Interviewer: The target is a winged helix-turn-helix transcriptional regulator from Actinomycetes, or possibly one domain of it: MALPRTYESQNCSIARSLEVVGDRWTLLVIRSAFEGVRRFDDFQDVLGVARNVLTDRLNRLCDEGIMRRVPYQVRPERHEYRLTRKGVELWPAMMTLLMWGDRHYAPEGAPGDRRPSGL

The starting design is a 75-residue minibinder: SSEEQQEKIIKLLRDFAKDMVKKFFELLENNPSILSDSEDDVPTEEEDAENIRILQDEEKEYRASYEKLIEKIEQ

Predicted complex (target, then binder):
């Protein structure tokens, strides 16, 4: 039995998904959009991420059809970033990841105190 | 056997995941303004706030269901 040398030869959809959403900030951008964050400066404020990094992530999400730009002002032209169906379909996976993270990585408090992990 | 117990846990996890995905897609069918796939499908501010509230309530339900699943796995 010959073992493959790379995981691409295994045709793994998780590996392909990680090429799109597997970096440090992308899922957090998507989570913020689920919480109602729409505008570039609001994403930057909530996430505390460098402007060039946020620009790259939002451009990639739009290129992949996970988000799209929606104009809300004409002069000067300004856009919101909103989730498409492709993006919204990530919600159940993100909720399970959030709840797994809350269980294993969130600080524990007094008995019965299960604080939500931030937004 | 240990393999038999692992199969039972995996089935519980798979069934939970399927039920949660099914429930979420039903929520989307009932609240189509959550989706923003076309330029003509942008919700009003009132619709946007309601959609956010709906998703927040659904998150609370998912959390409660997840906690019950963990209780089943650990008993």
């Amino acid at each position: 039995m010959a073992l493959p040398r790379t995981y691409e030869s295994q045709n793994c959809s998780i590996a392909r998904s990680l090429e799109v959403v597997g970096d440090r900030w992308t899922l957090l951008v998507i989570r913020s959009a689920f919480e109602g964050v729409r505008r570039f400066d609001d994403f930057q404020d909530v996430l505390g991420v460098a402007r060039n990094v946020l620009t790259d992530r939002l451009n990639r999400l739009c290129d992949e059809g996970i988000m799209r730009r929606v104009p809300y002002q004409v002069r000067p032209e300004r856009h919101e970033y909103r989730l498409t169906r492709k993006g919204v379909e990530l919600w159940p996976a993100m909720m399970t990841l959030l709840m797994w993270g809350d269980r294993h990585y969130a600080p524990e408090g007094a008995p019965g105190d299960r604080r939500p992990s931030g937004l | 056997s240990s393999e038999e117990q692992q199969e039972k846990i995996i089935k519980l996890l798979r069934d939970f995941a399927k039920d949660m995905v099914k429930k979420f897609f039903e929520l989307l069918e009932n609240n189509p303004s959550i989706l923003s796939d076309s330029e003509d499908d942008v919700p009003t501010e009132e619709e946007d706030a309601e959609n956010i509230r709906i998703l927040q309530d659904e998150e609370k339900e998912y959390r409660a269901s997840y906690e019950k699943l963990i209780e089943k796995i650990e008993q």

Where does it sit?

Designer: Its two helices cover a largely hydrophobic target patch around V88, W91, P92, M95 and M99, while its connecting loop lies by target strand residues R68, R82 and L83. All structures and binding changes here are computed, not measured.

Interviewer: Take the best design so far as the baseline. Binder L35, in the loop, touches target R85 and V88; Y62, in helix 2, touches target W91, M95 and M99. Are L35→W and Y62→F predicted to strengthen binding?

Designer: Yes, greatly, and this mutant becomes the baseline. W35 adds target T84, F62 adds T96, and binder E29 gains a salt bridge to target R85. A broader ring and a hydroxyl-free one plausibly suit these surfaces, though neither earns the credit alone.

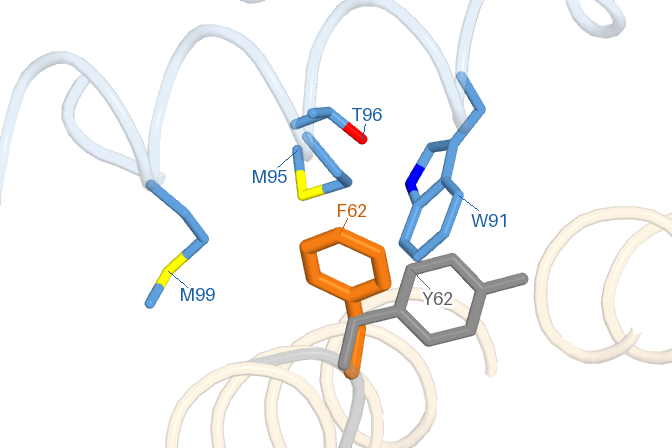
Y62→F beside target W91, M95, T96 and M99, with the old side chain gray, the new orange and target residues blue. Each close-up shows one of several predicted models, with close polar atoms joined by dashes; only those that persist from model to model count as bonds in the text.

Interviewer: Loop residue S36 hydrogen-bonds to target R68 and pairs backbones with L83; W35 covers T84, R85 and V88. Do W35→K and S36→L make the modelled binder stickier?

Designer: No, far less sticky. L36 keeps the backbone pairing but loses the R68 bond. K35 puts positive charge beside target R85, probably repelling it, and E29's bridge disappears.

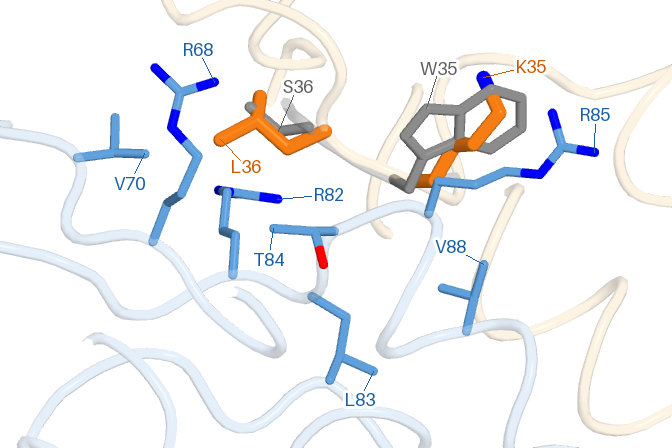
S36→L and W35→K near target R68, R82, L83 and R85.

Interviewer: In helix 2, I52 touches target G36, while R63 touches M99 and forms a salt bridge with D102. Do I52→V and R63→W render predicted binding less effective?

Designer: Yes, less effective. V52 shifts to target E35, and W63 meets M99, D102 and R115 without the bridge. A bulky ring may fit poorly there.

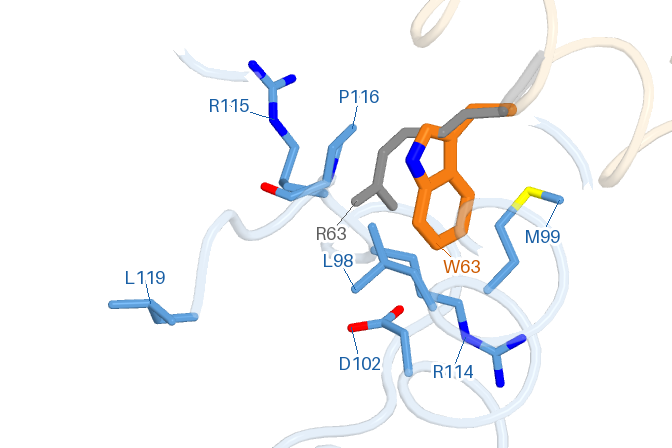
R63→W near target M99, D102 and R115.

Interviewer: F24, in helix 1, rests on target W91 and P92. Should F24→M strengthen the hold, with R63→F replacing that same arginine?

Designer: No, predicted binding gets much weaker. M24 adds target V88, and F63 touches L98 and M99. Flexible methionine may match W91 less well than a ring, and position 63 again carries aromatic bulk.

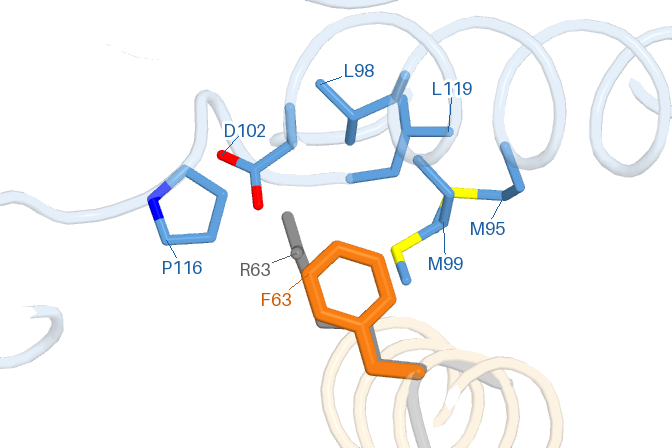
R63→F near target L98, M99 and D102.

Interviewer: Do S36→T and R63→A, at the residues bonded to target R68 and D102, make the modelled binder stickier?

Designer: Yes, stickier, and both enter the baseline. T36 keeps target R82 and L83, while A63 keeps M99. Binder D37's backbone now bonds to R68, as S36 and S38 did, and E39 reaches target P71. The loop may settle better, and the D102 bridge looks dispensable.

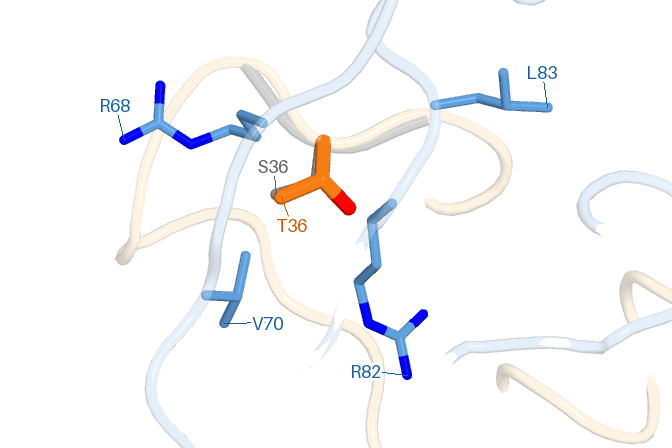
S36→T near target R68, V70, R82 and L83.

Interviewer: In helix 1, L28 touches target R85 and V88, and F24 touches W91 and P92. Do F24→Y and L28→F render predicted binding less effective?

Designer: No, about equally effective, so the baseline stays. Y24 keeps both partners and F28 adds target W91, but binder E58 and F62 lose W91. Gains and losses may cancel.

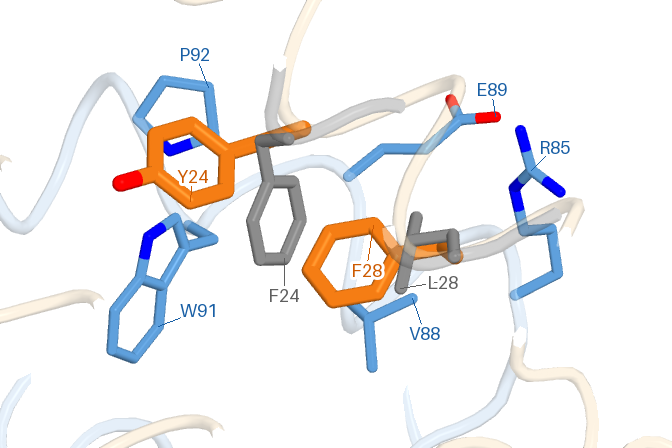
L28→F and F24→Y near target R85, V88, W91 and P92.

Interviewer: F25, in helix 1, lies against target E89. Are F25→E and W35→P, at the tryptophan covering T84, R85 and V88, expected to strengthen binding?

Designer: No, the prediction is weaker. E25 finds no stable partner, P35 keeps only target R85, and E29's bridge goes. Losing both rings probably leaves too little surface covered.

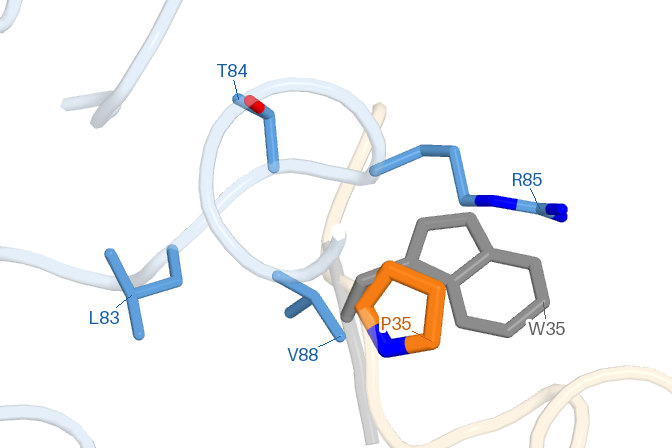
W35→P near target T84, R85 and V88.

Interviewer: Y66, in helix 2, touches target M99. With F24→I at the W91 and P92 contact, does Y66→L make the modelled binder stickier?

Designer: No, far less sticky. Both retain their partners, though binder F62 loses target T96. The contacts explain little; aromatic shape may matter beyond hydrophobicity.

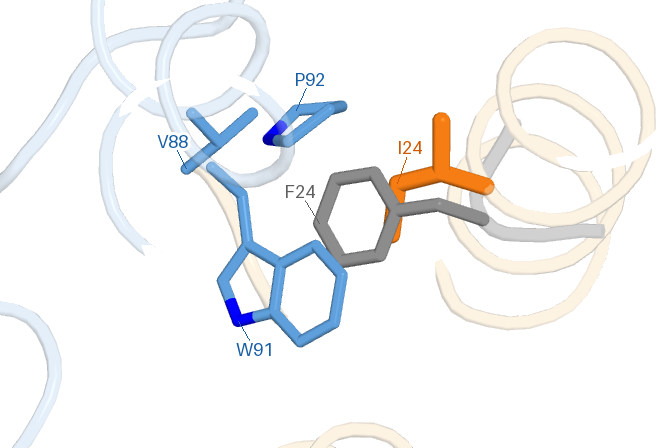
F24→I near target V88, W91 and P92.

Interviewer: Returning to the rings on target E89 and R85, do F25→N and W35→S render predicted binding less effective?

Designer: Yes, less effective. N25 only grazes target R85, and E29's bridge goes. S35 retains all three neighbours, but presumably covers them less fully.

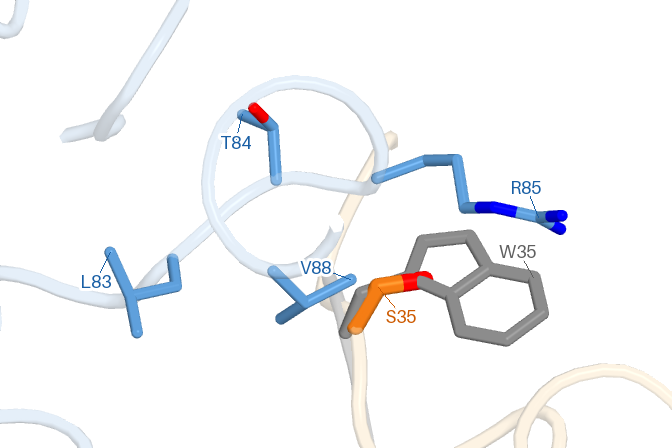
W35→S near target T84, R85 and V88.

Interviewer: D48, in helix 2, forms salt bridges with target R38 and R82. Should D48→L strengthen the hold, alongside L28→F by R85 and V88?

Designer: No, predicted binding gets much weaker. F28 trades target R85 for W91. L48 touches both arginines without balancing their charge, and binder V42 and P43 lose R82. Since L28→F was tolerated in another pairing, I suspect the lost aspartate.

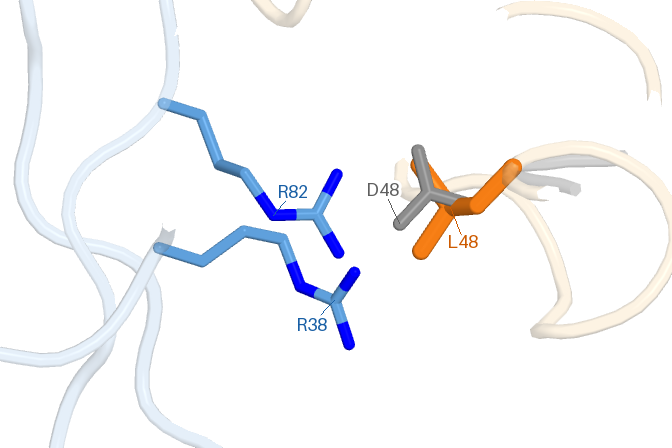
D48→L near target R38 and R82.

Interviewer: Loop residue D37 hydrogen-bonds to target R68 and R85's backbone. Does D37→Q, with W35→Q over T84, R85 and V88, make the modelled binder stickier?

Designer: No, less sticky. Q37 keeps both bonds, while Q35 loses target T84. The missing ring or the missing negative charge could be responsible.

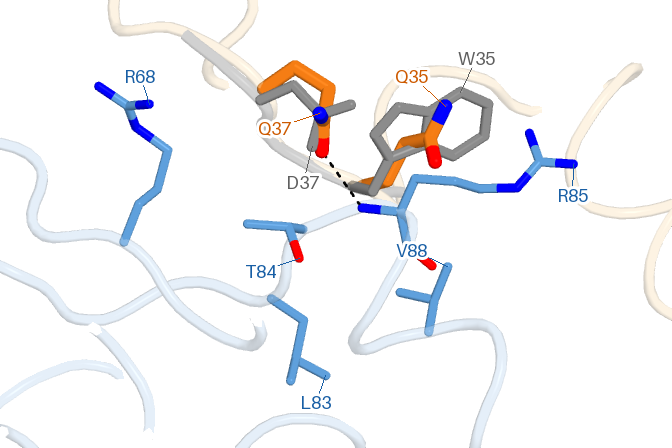
W35→Q and D37→Q near target R68, T84, R85 and V88.

Interviewer: Does F25→L, at the target E89 contact, with D48→L between the arginines, render predicted binding less effective?

Designer: Yes, far less effective. L25 keeps E89, but both of D48's bridges vanish again. Binder E45 pairs with target R38, apparently without making up for them.

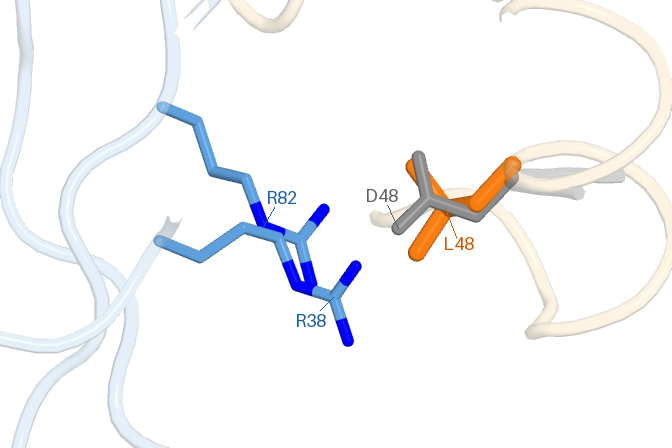
D48→L beside target R38 and R82.

Interviewer: L55, in helix 2, only brushes target F34 and W91. Is L55→A, with W35→F over T84, R85 and V88, expected to strengthen binding?

Designer: No, the prediction is much weaker. F35 loses target V88, and A55 just grazes F34. Phenylalanine may be too small, or L55 may support the binder's fold.

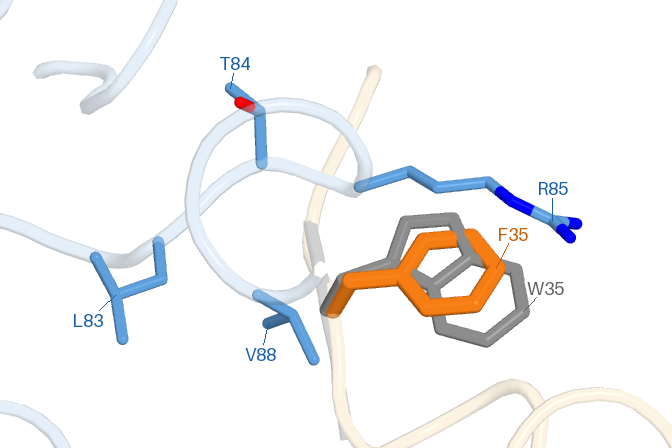
W35→F near target T84, R85 and V88.

Interviewer: E74, in helix 2, pairs with target R103. Do E74→Y and L28→W, by R85 and V88, make the modelled binder stickier?

Designer: No, far less sticky. Y74 trades its salt bridge for contact with target R115, and W28 swaps V88 for E89. Binder F25 loses E89 and E29 loses its bridge, suggesting crowding.

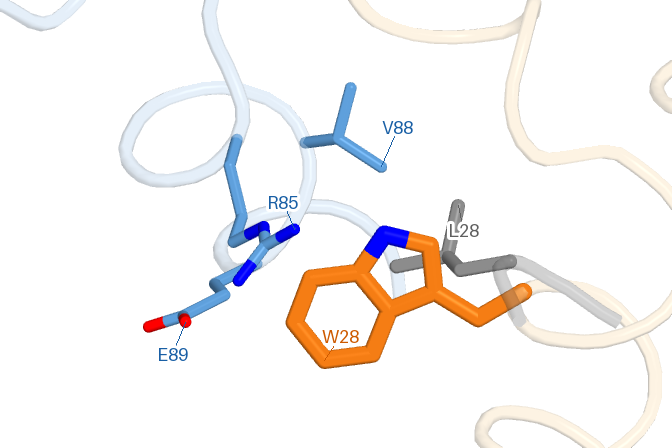
L28→W near target R85, V88 and E89.

Interviewer: In the loop, E39 touches target P71, and D37 bonds to R68 and R85. Do D37→F and E39→L render predicted binding less effective?

Designer: Yes, far less effective. F37 scarcely reaches R68, L39 scarcely reaches P71, and both hydrogen bonds go. Hydrophobic replacements probably unseat this polar stretch.

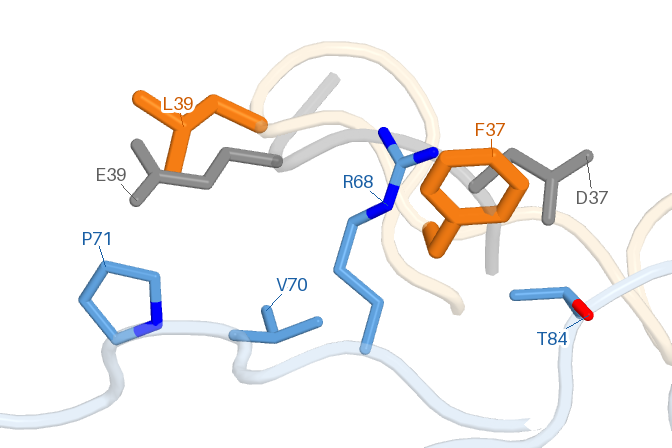
D37→F and E39→L near target R68, V70, P71 and T84, with the old binder overlaid on the new pose.

Interviewer: E29, in helix 1, pairs with target R85. Should E29→D strengthen the hold, with D37→P at the residue bonding to R68 and R85?

Designer: No, predicted binding gets weaker. D29 keeps the bridge and P37 keeps the R68 bond, but proline has no donor for R85's backbone, a plausible cost.

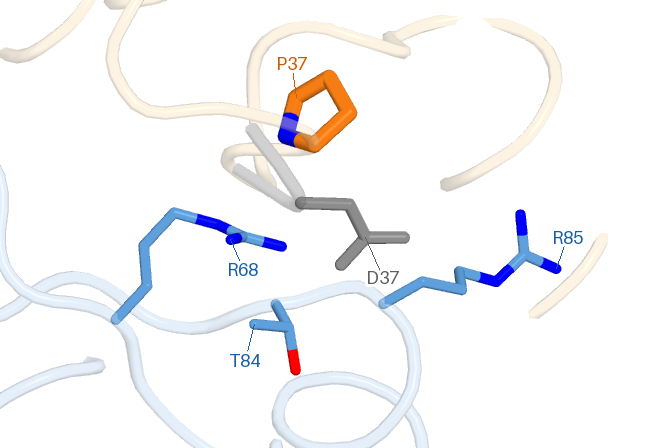
D37→P near target R68, T84 and R85.

Interviewer: Which design comes out best?

Designer: The mutant carrying L35→W, Y62→F, S36→T and R63→A, predicted to bind far better than the start, with a confidently modelled interface: SSEEQQEKIIKLLRDFAKDMVKKFFELLENNPSIWTDSEDDVPTEEEDAENIRILQDEEKEFAASYEKLIEKIEQ

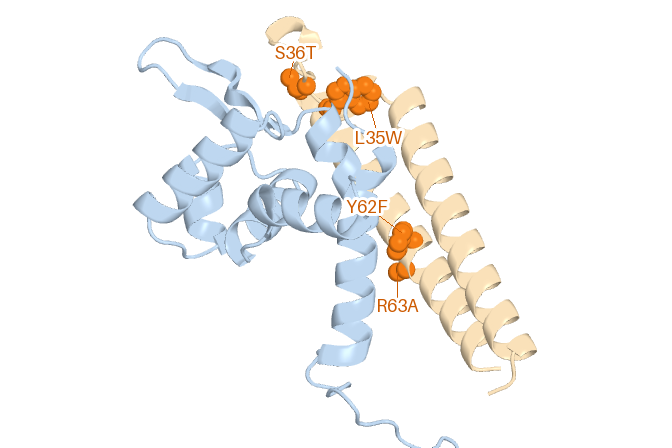
The final complex, with the target pale blue, the binder pale orange and side chains differing from the start as orange spheres.

Interviewer: What does this target want from a binder?

Designer: Substitutions came in pairs, so individual preferences are inferences. The predictions favor aromatics at binder positions 24, 25, 62 and 66, over target E89, W91, P92, M95 and M99, and tryptophan at 35 across T84, R85 and V88. They favor small residues at 36 and 63, a hydrogen-bonding aspartate at 37, and acids at 29, 48 and 74 facing target arginines. They disfavor positive charge beside target R85, aromatic bulk at binder 63, tryptophan at 28, and hydrophobic replacements for the aspartates at 37 and 48.